The nanobody in this run covers a mixed patch of its target, an AraC-type arabinose-binding/dimerisation domain-containing protein from Balneolales. Strands bearing hydrophobic side chains run through the patch, and loops with glutamates and histidines flank them. Every structure and outcome here is predicted, and none rests on measured binding.

Target sequence: MAVRCEITYPSGDQFPERGILSETVHKNDHTALVVMHLAPGEELNEHTSKFPVWIQTMDGQGVLKTPTEEHEMRPGTWIFLNPSEEHAVYPSGDRILRFALVIMK

Starting nanobody: EVQLVESGGGLVQAGESLRLSCAASGSISGFWDVGWYRQPPGKQREGVAAINSRGRTYYAESVKGRFAISKANAKNTVYLQMNSLRPEDTAVYYCKVLISYEDYWGQGTQVTVSS

Here is the predicted structure of the unmutated complex.
């Protein structure tokens, strides 16, 4: 089986203009690669992931909050979350916050 | 695991209305986003409407003023009221929920609008 290579270029024309959007780029029994798209004023409520997750900010700006910490999300920022870590995500500014998740199962 | 069952599709004439339902297997109050997508014949799936956990709604420009998304948390059900239907609204309509960075999709319901 050949290696898998994916290139993602977001297309606003294929999605509702505002809101929370997700794009599953690839998913198998071991991992999922997801790109999230949060319009200004949206949020991901406090939650824990069942699996450990790497998050990489692709565009825009935001804040990832835990009960004890806040972490700025800027293009190039990588954040690792253990499954038990409660967190929420808030876009900041007037741009769409876009970030990738690598979910490790 | 979230299971979704769409219903309410069918064949209608232009100008008529349909209401789609999406019944979820669990509480919908915790979902980050719930939306309706559609796939017209021979085309890519496109977003139609969405409602977030705080009740804020979003619509594609092509359906604004004609479609309304709503949810009944007590029934774990999301609705899409589709009024003034047009032939270009013909598509398979899918319910999608987003929670814990994962999308869960229903099987889809066919809506066909004849002129």
């Amino acid at each position: 089986m050949a290696v898998r290579c994916e290139i993602t270029y977001p297309s606003g024309d294929q999605f509702p203009e505002r809101g929370i959007l997700s794009e599953t780029v690839h998913k198998n029994d071991h991992t999922a690669l997801v790109v999230m798209h949060l319009a200004p004023g949206e949020e991901l409520n406090e939650h824990t992931s069942k699996f450990p997750v790497w998050i990489q900010t692709m565009d825009g700006q935001g804040v990832l909050k835990t009960p004890t910490e806040e972490h700025e999300m800027r293009p190039g920022t990588w954040i690792f979350l253990n499954p038990s870590e409660e967190h929420a995500v808030y876009p900041s500014g007037d741009r769409i916050l876009r970030f990738a998740l690598v979910i490790m199962k | 695991e979230v299971q979704l069952v769409e219903s309410g599709g069918g064949l209608v004439q232009a100008g008529e209305s349909l209401r789609l339902s999406c019944a979820a297997s669990g509480s919908i109050s915790g979902f980050w986003d719930v939306g309706w997508y559609r796939q017209p014949p021979g085309k890519q799936r496109e977003g139609v409407a969405a409602i977030n956990s705080r009740g804020r709604t979003y619509y594609a420009e092509s359906v604004k003023g004609r479609f309304a998304i709503s949810k009944a948390n007590a029934k774990n059900t999301v609705y899409l009221q589709m009024n003034s239907l047009r032939p270009e609204d013909t598509a398979v309509y899918y319910c999608k929920v987003l929670i814990s960075y994962e999308d869960y999709w229903g099987q889809g319901t066919q809506v066909t609008v004849s002129s």

Residues are numbered sequentially along each chain, not by an antibody scheme. Each candidate is built on the best design so far, the incumbent, and compared with it.

## Candidate 1: Gly30Asn

Binder Gly30, in CDR1, has no steady contact with the target. With Gly30Asn, predicted binding stays about where it was. The asparagine finds no lasting partner either, which probably explains the indifference. The starting design remains the incumbent.

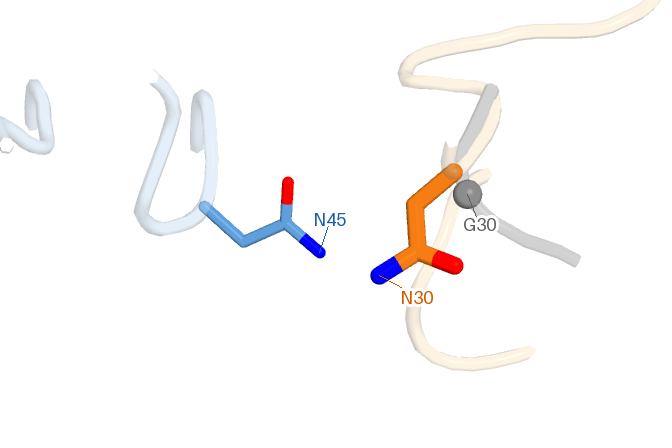
Gly30Asn beside target Asn45, with the old side chain in gray, the new one in orange and the target in blue. Here and below, any dashes link polar atoms that lie close in one sampled model; a bond that most other predictions lack is treated as absent in the text.

## Candidate 2: Trp32Thr, Lys96Arg, Tyr101Arg

Binder Trp32 in CDR1 rests on target Leu44 and His47, while Lys96 in CDR3 makes no steady contact. Tyr101, also in CDR3, sits among target Met36, Leu44, Phe99 and Leu101, and both touches and hydrogen-bonds to His87.

Together, these replacements severely hinder predicted binding, and they are dropped. No reliable pose emerges. Losing two aromatics and bringing a charge to a greasy pocket could both hurt, but their effects cannot be separated.

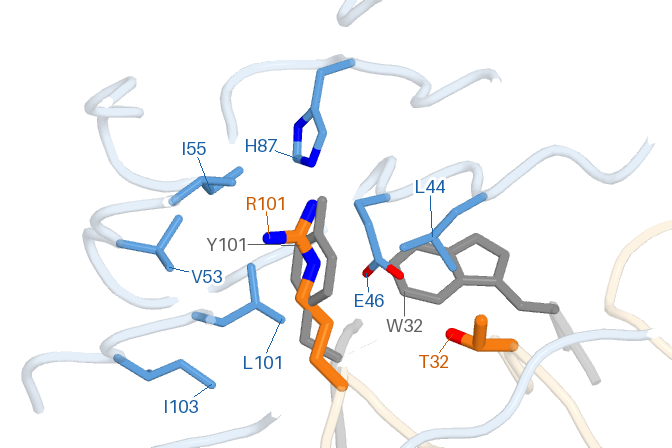
Tyr101Arg and Trp32Thr, with target residues including Leu44, Ile55, His87 and Leu101.

## Candidate 3: Asp33Met

Binder Asp33, in CDR1, only grazes target Ile20. The Asp33Met version is predicted to bind far more strongly and becomes the incumbent.

Methionine lies against target Pro16, Gly19 and Ile20, a nonpolar surface that likely suits it better than a carboxylate. The pose also shifts. Binder Ala50 reaches target Pro16, and framework Tyr37 leans on target Phe15 and hydrogen-bonds to its backbone. Some CDR2 contacts go, including the salt bridge from binder Arg56 to target Glu42.

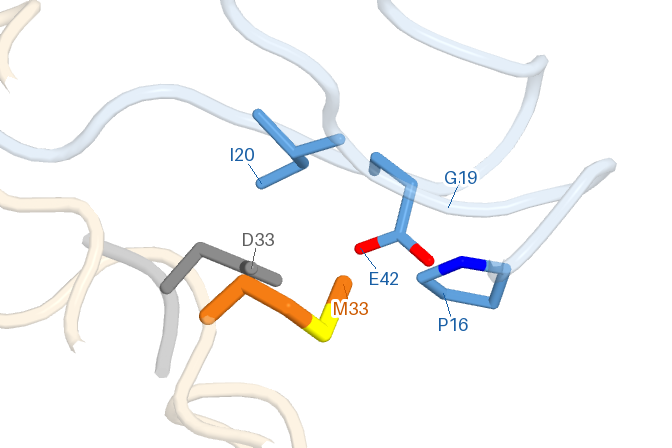
Asp33Met with target Pro16, Gly19, Ile20 and Glu42.

## Candidate 4: Gly30Asn, Arg54Lys, Tyr101Trp

Binder Gly30 is still out of contact, and Arg54 in CDR2 forms a salt bridge with target Glu43. Tyr101 occupies the hydrophobic pocket, hydrogen-bonding to target His47 and His87.

Relative to the incumbent, this trio makes the modelled interaction stronger, and all three replacements carry forward. Trp101 gives up those histidine hydrogen bonds but gains one to target Ser49 and reaches Ile55 and Ile103. Binder Lys54 keeps the salt bridge, and Asn30 brushes target Asn45. A fuller pocket is a plausible cause, though no replacement can claim the gain alone.

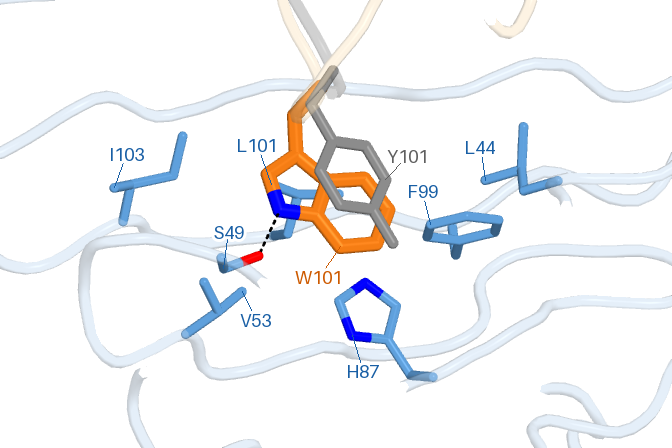
Tyr101Trp among target Leu44, Ser49, His87, Phe99, Leu101 and Ile103.

## Candidate 5: Ser53Ala, Tyr58Asn, Asp103Ser

Binder Ser53 in CDR2 and Asp103 in CDR3 lightly touch target Asn45 and Ser22, respectively. Tyr58, in CDR2, covers target Pro16 and Gly19 and hydrogen-bonds to Glu42.

The combination is likely a major setback and is set aside. Binder Asn58 meets only target Arg18, and Met33 loses target Pro16 and Gly19. The other two replaced positions remain marginal, so losing the tyrosine is the natural suspect, though it is not isolated.

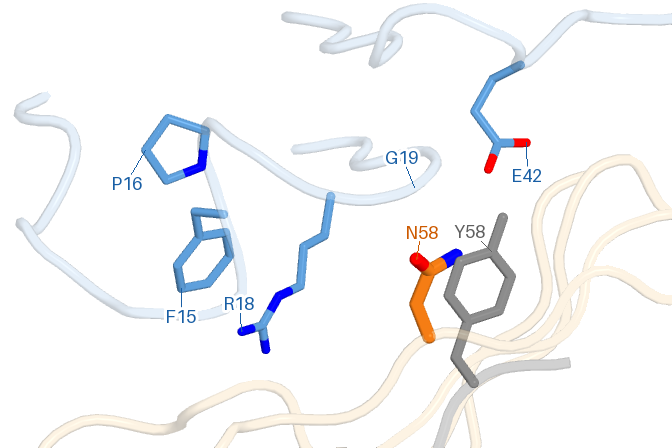
Tyr58Asn with target Phe15, Pro16, Arg18, Gly19 and Glu42.

## Candidate 6: Trp32Thr, Tyr59Phe, Ser100Tyr

Binder Trp32 now spans target Met36, Leu44 and His47 and hydrogen-bonds to Asn45. Tyr59 in CDR2 skims target Phe15, and Ser100 in CDR3 hydrogen-bonds to target His47.

Predicted binding falls sharply with these replacements, so the incumbent stays. Binder Tyr100 contacts target Leu44, His47, Thr48, His87 and Leu101, but Thr32 touches only target Ile20, and Tyr37 leaves target Phe15. The new contacts apparently cannot make up for those lost.

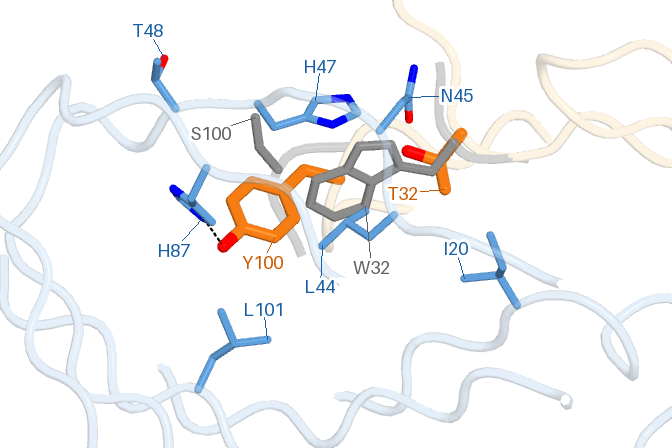
Ser100Tyr and Trp32Thr, with target residues including Ile20, Leu44, His47 and His87.

## Candidate 7: Arg56Tyr

Binder Arg56, in CDR2, makes only glancing contact with target Glu42. For this binder, Arg56Tyr greatly hinders predicted binding and is discarded. No dependable pose is found. Positive charge near the glutamate may matter, but so faint a contact does not explain so large a loss.

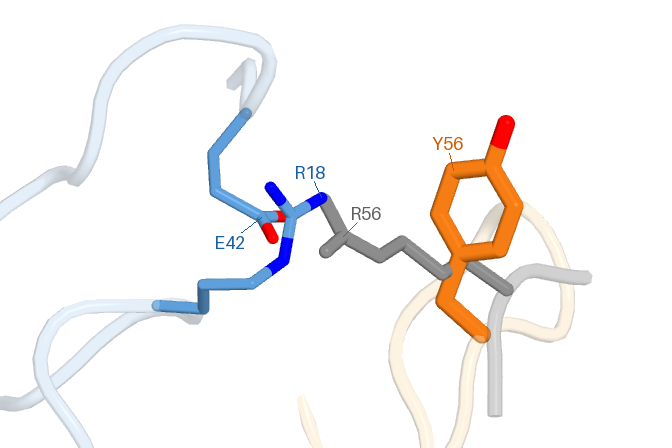
Arg56Tyr with target Arg18 and Glu42.

## Candidate 8: Tyr58Trp

Binder Tyr58 bridges target Pro16 and Gly19 on one side and Glu42 on the other. The Tyr58Trp version is a far weaker predicted binder than the incumbent and is not kept.

Tryptophan settles on target Phe15, Pro16 and Arg18, without the Glu42 hydrogen bond. Binder Met33 loses contacts, and Arg56 ends up near the like-charged target Arg18. The site seems to need tyrosine's particular shape and hydroxyl.

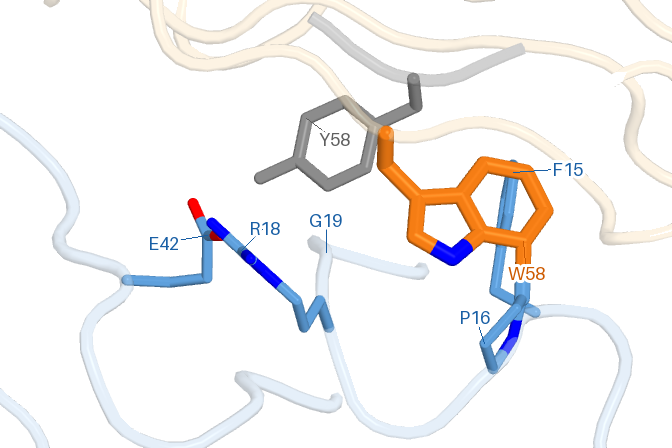
Tyr58Trp with target Phe15, Pro16, Arg18, Gly19 and Glu42.

## Candidate 9: Leu98Trp

Binder Leu98, in CDR3, lies along the target strand at Ile20, Leu21 and Ser22. Leu98Trp makes the computed interaction much weaker, and leucine stays. The complex has no trustworthy pose, perhaps because the bulky indole cannot fit against the strand.

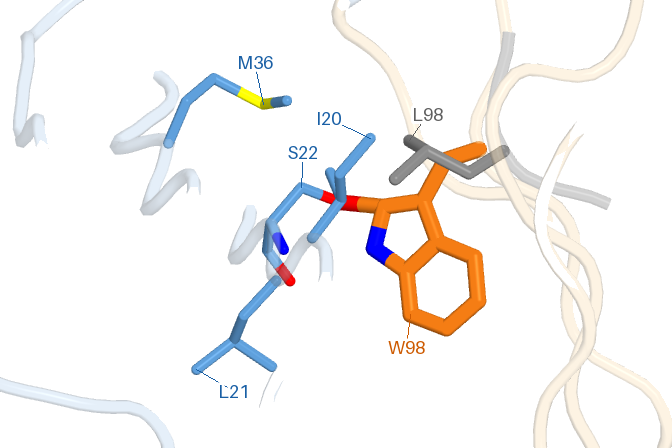
Leu98Trp with target Ile20, Leu21, Ser22 and Met36.

## Candidate 10: Phe31Gly, Asn52Leu, Lys96Leu

Binder Phe31 in CDR1 grazes target Asn45, Asn52 in CDR2 hydrogen-bonds to target Glu42, and Lys96 has no steady partner. This set is likely a large step backward and is dropped.

Again, no convincing pose appears. Leucine cannot supply asparagine's hydrogen bond, and glycine may loosen CDR1, but the blame cannot be divided.

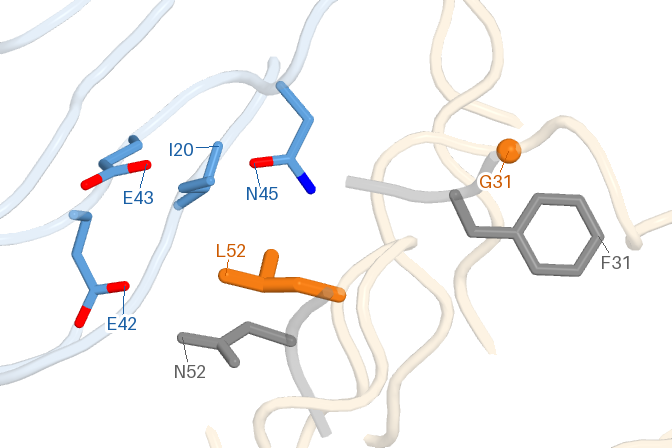
Asn52Leu and Phe31Gly with target Ile20, Glu42, Glu43 and Asn45.

## Candidate 11: Leu98Ile

Here binder Leu98, resting on target Ile20, Leu21 and Ser22, becomes its isomer. Predicted binding goes down with Leu98Ile, and the incumbent holds.

Isoleucine touches the same residues, but binder Trp101 loses target Met36, while Glu102 picks up target Ile103. Branching closer to the backbone may nudge CDR3 out of its best fit.

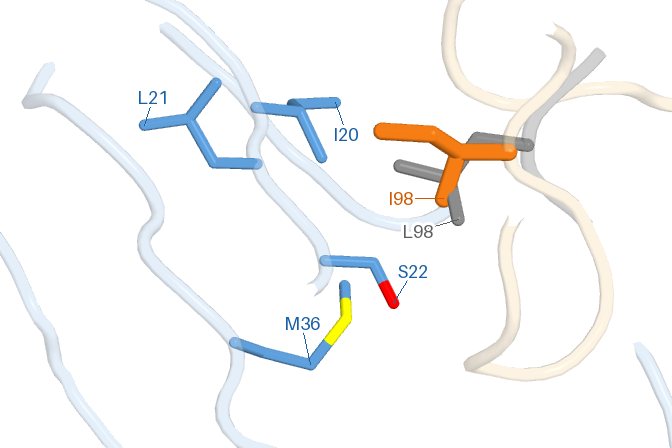
Leu98Ile with target Ile20, Leu21, Ser22 and Met36.

## Candidate 12: Tyr59Val

Binder Tyr59 sits at the rim, just brushing target Phe15. Tyr59Val is roughly neutral for predicted binding and is not adopted. Valine makes the same faint contact, suggesting that the ring contributes little.

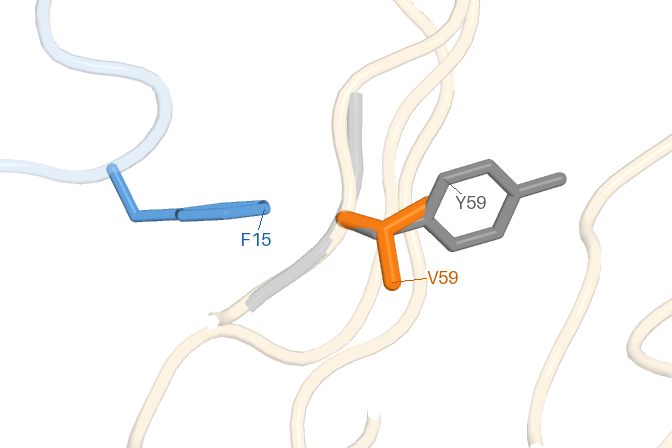
Tyr59Val beside target Phe15.

## Candidate 13: Asn30Thr, Trp32Ile, Tyr58Asn

Binder Asn30 skims target Asn45, Trp32 engages target Met36, Leu44, Asn45 and His47, and Tyr58 meets target Pro16, Gly19 and Glu42. With all three replaced, the nanobody is predicted to bind far more weakly, so the incumbent stands.

The pose shifts. Binder Thr30 loses touch, Ile32 keeps only target His47, and Asn58 retains target Gly19 and the Glu42 hydrogen bond but not Pro16. That hydrogen bond appears insufficient when both aromatics are gone.

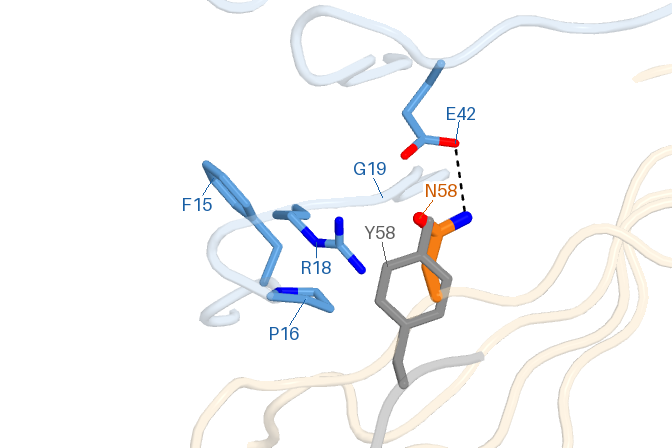
Tyr58Asn with target Phe15, Pro16, Arg18, Gly19 and Glu42.

## Candidate 14: Leu98Asn

Binder Leu98 offers a nonpolar face to target Ile20, Leu21 and Ser22. Compared with the incumbent, Leu98Asn leaves the modelled interaction far weaker and is rejected.

Asparagine hydrogen-bonds to target Ser22 but gives up the packing, and binder Trp101 loses its backbone hydrogen bond to that serine. Taken with the tryptophan and isoleucine results, this suggests that both shape and hydrophobicity matter here.

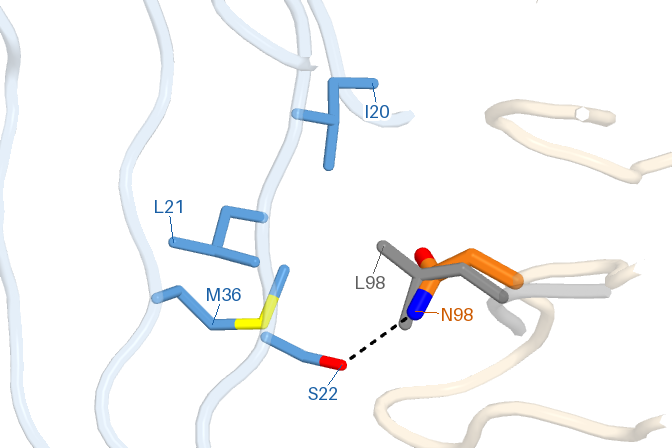
Leu98Asn with target Ile20, Leu21, Ser22 and Met36.

## Candidate 15: Trp101Phe

Binder Trp101 fills the pocket lined by target Met36, Leu44, Ile55, His87, Phe99, Leu101 and Ile103, and hydrogen-bonds to Ser49. Trp101Phe is likely a setback, and tryptophan stays.

Of the pocket contacts, phenylalanine keeps only target Met36, Phe99 and Leu101. The smaller ring probably underfills the site, and it has no donor for target Ser49.

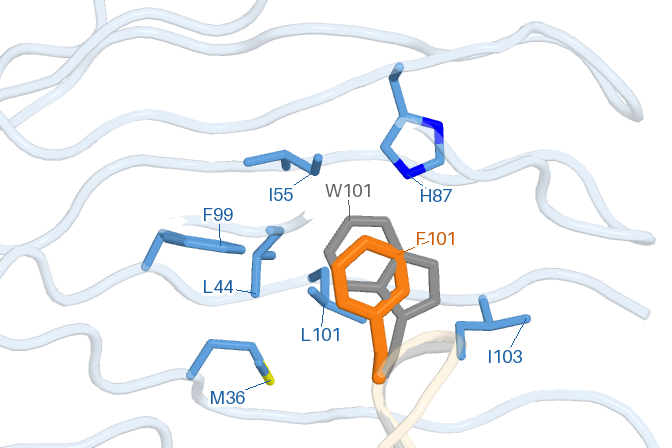
Trp101Phe with target Met36, Leu44, Ile55, His87, Phe99, Leu101 and Ile103.

## Candidate 16: Arg56Met, Tyr58Gly, Ser100Trp

Binder Arg56 grazes target Glu42, Tyr58 hydrogen-bonds to it while covering target Pro16 and Gly19, and Ser100 hydrogen-bonds to target His47. Predicted binding drops steeply with this set, which is discarded.

No credible pose remains. Positions 56 and 58 have each been sensitive alone, so the tryptophan's own effect is unknown.

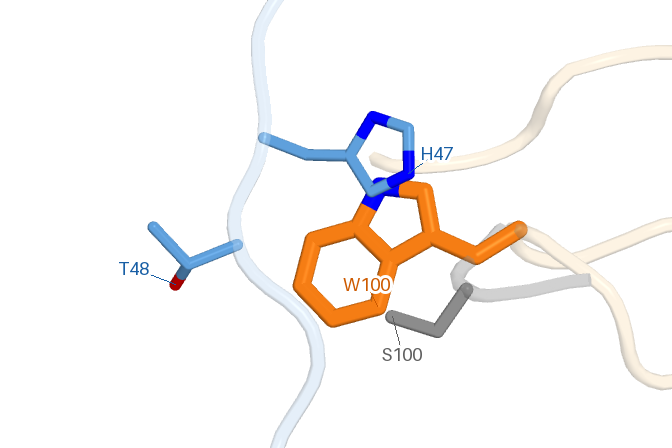
Ser100Trp with target His47 and Thr48.

## What the target wants

The best design is candidate 4, which carries Gly30Asn, Asp33Met, Arg54Lys and Tyr101Trp. It is predicted to bind far better than the start, with a confidently modelled interface.

Final nanobody: EVQLVESGGGLVQAGESLRLSCAASGSISNFWMVGWYRQPPGKQREGVAAINSKGRTYYAESVKGRFAISKANAKNTVYLQMNSLRPEDTAVYYCKVLISWEDYWGQGTQVTVSS

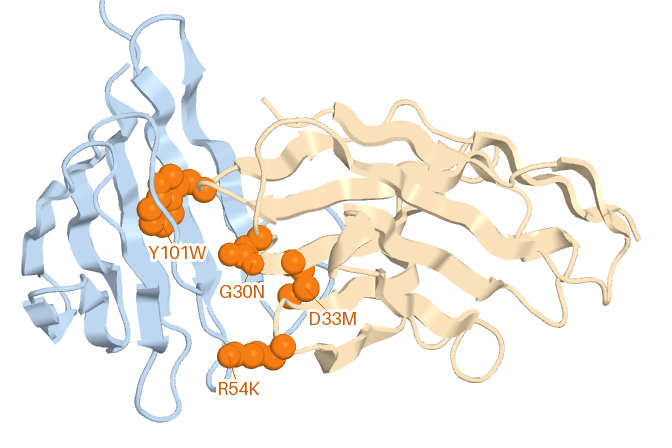
The whole final complex, with the target in pale blue, the binder in pale orange and the side chains that differ from the start as orange spheres.

The predictions favor a large aromatic at binder position 101, with tryptophan ahead of phenylalanine, to fill the pocket around target Met36, Phe99 and Leu101. They favor methionine over aspartate at 33, against target Pro16, Gly19 and Ile20, and leucine at 98, along the strand. Tyrosine at 58 links the target's Pro16 loop to Glu42. Trp32 also looks worth keeping, though it is only ever replaced alongside other residues.

Around this core, the model pairs binder Asn52 with target Glu42, Lys54 with target Glu43, Ser100 with target His47, and Glu102 with target Lys27. Binder positions 30 and 59 tolerate the single replacements tried. The predictions argue against tyrosine at 56, a bulkier ring at 58, and bulky, polar or beta-branched side chains at 98. They also discourage changes that pull binder Met33 and Tyr37 away from target Pro16 and Phe15, a pattern shared by several of the largest losses.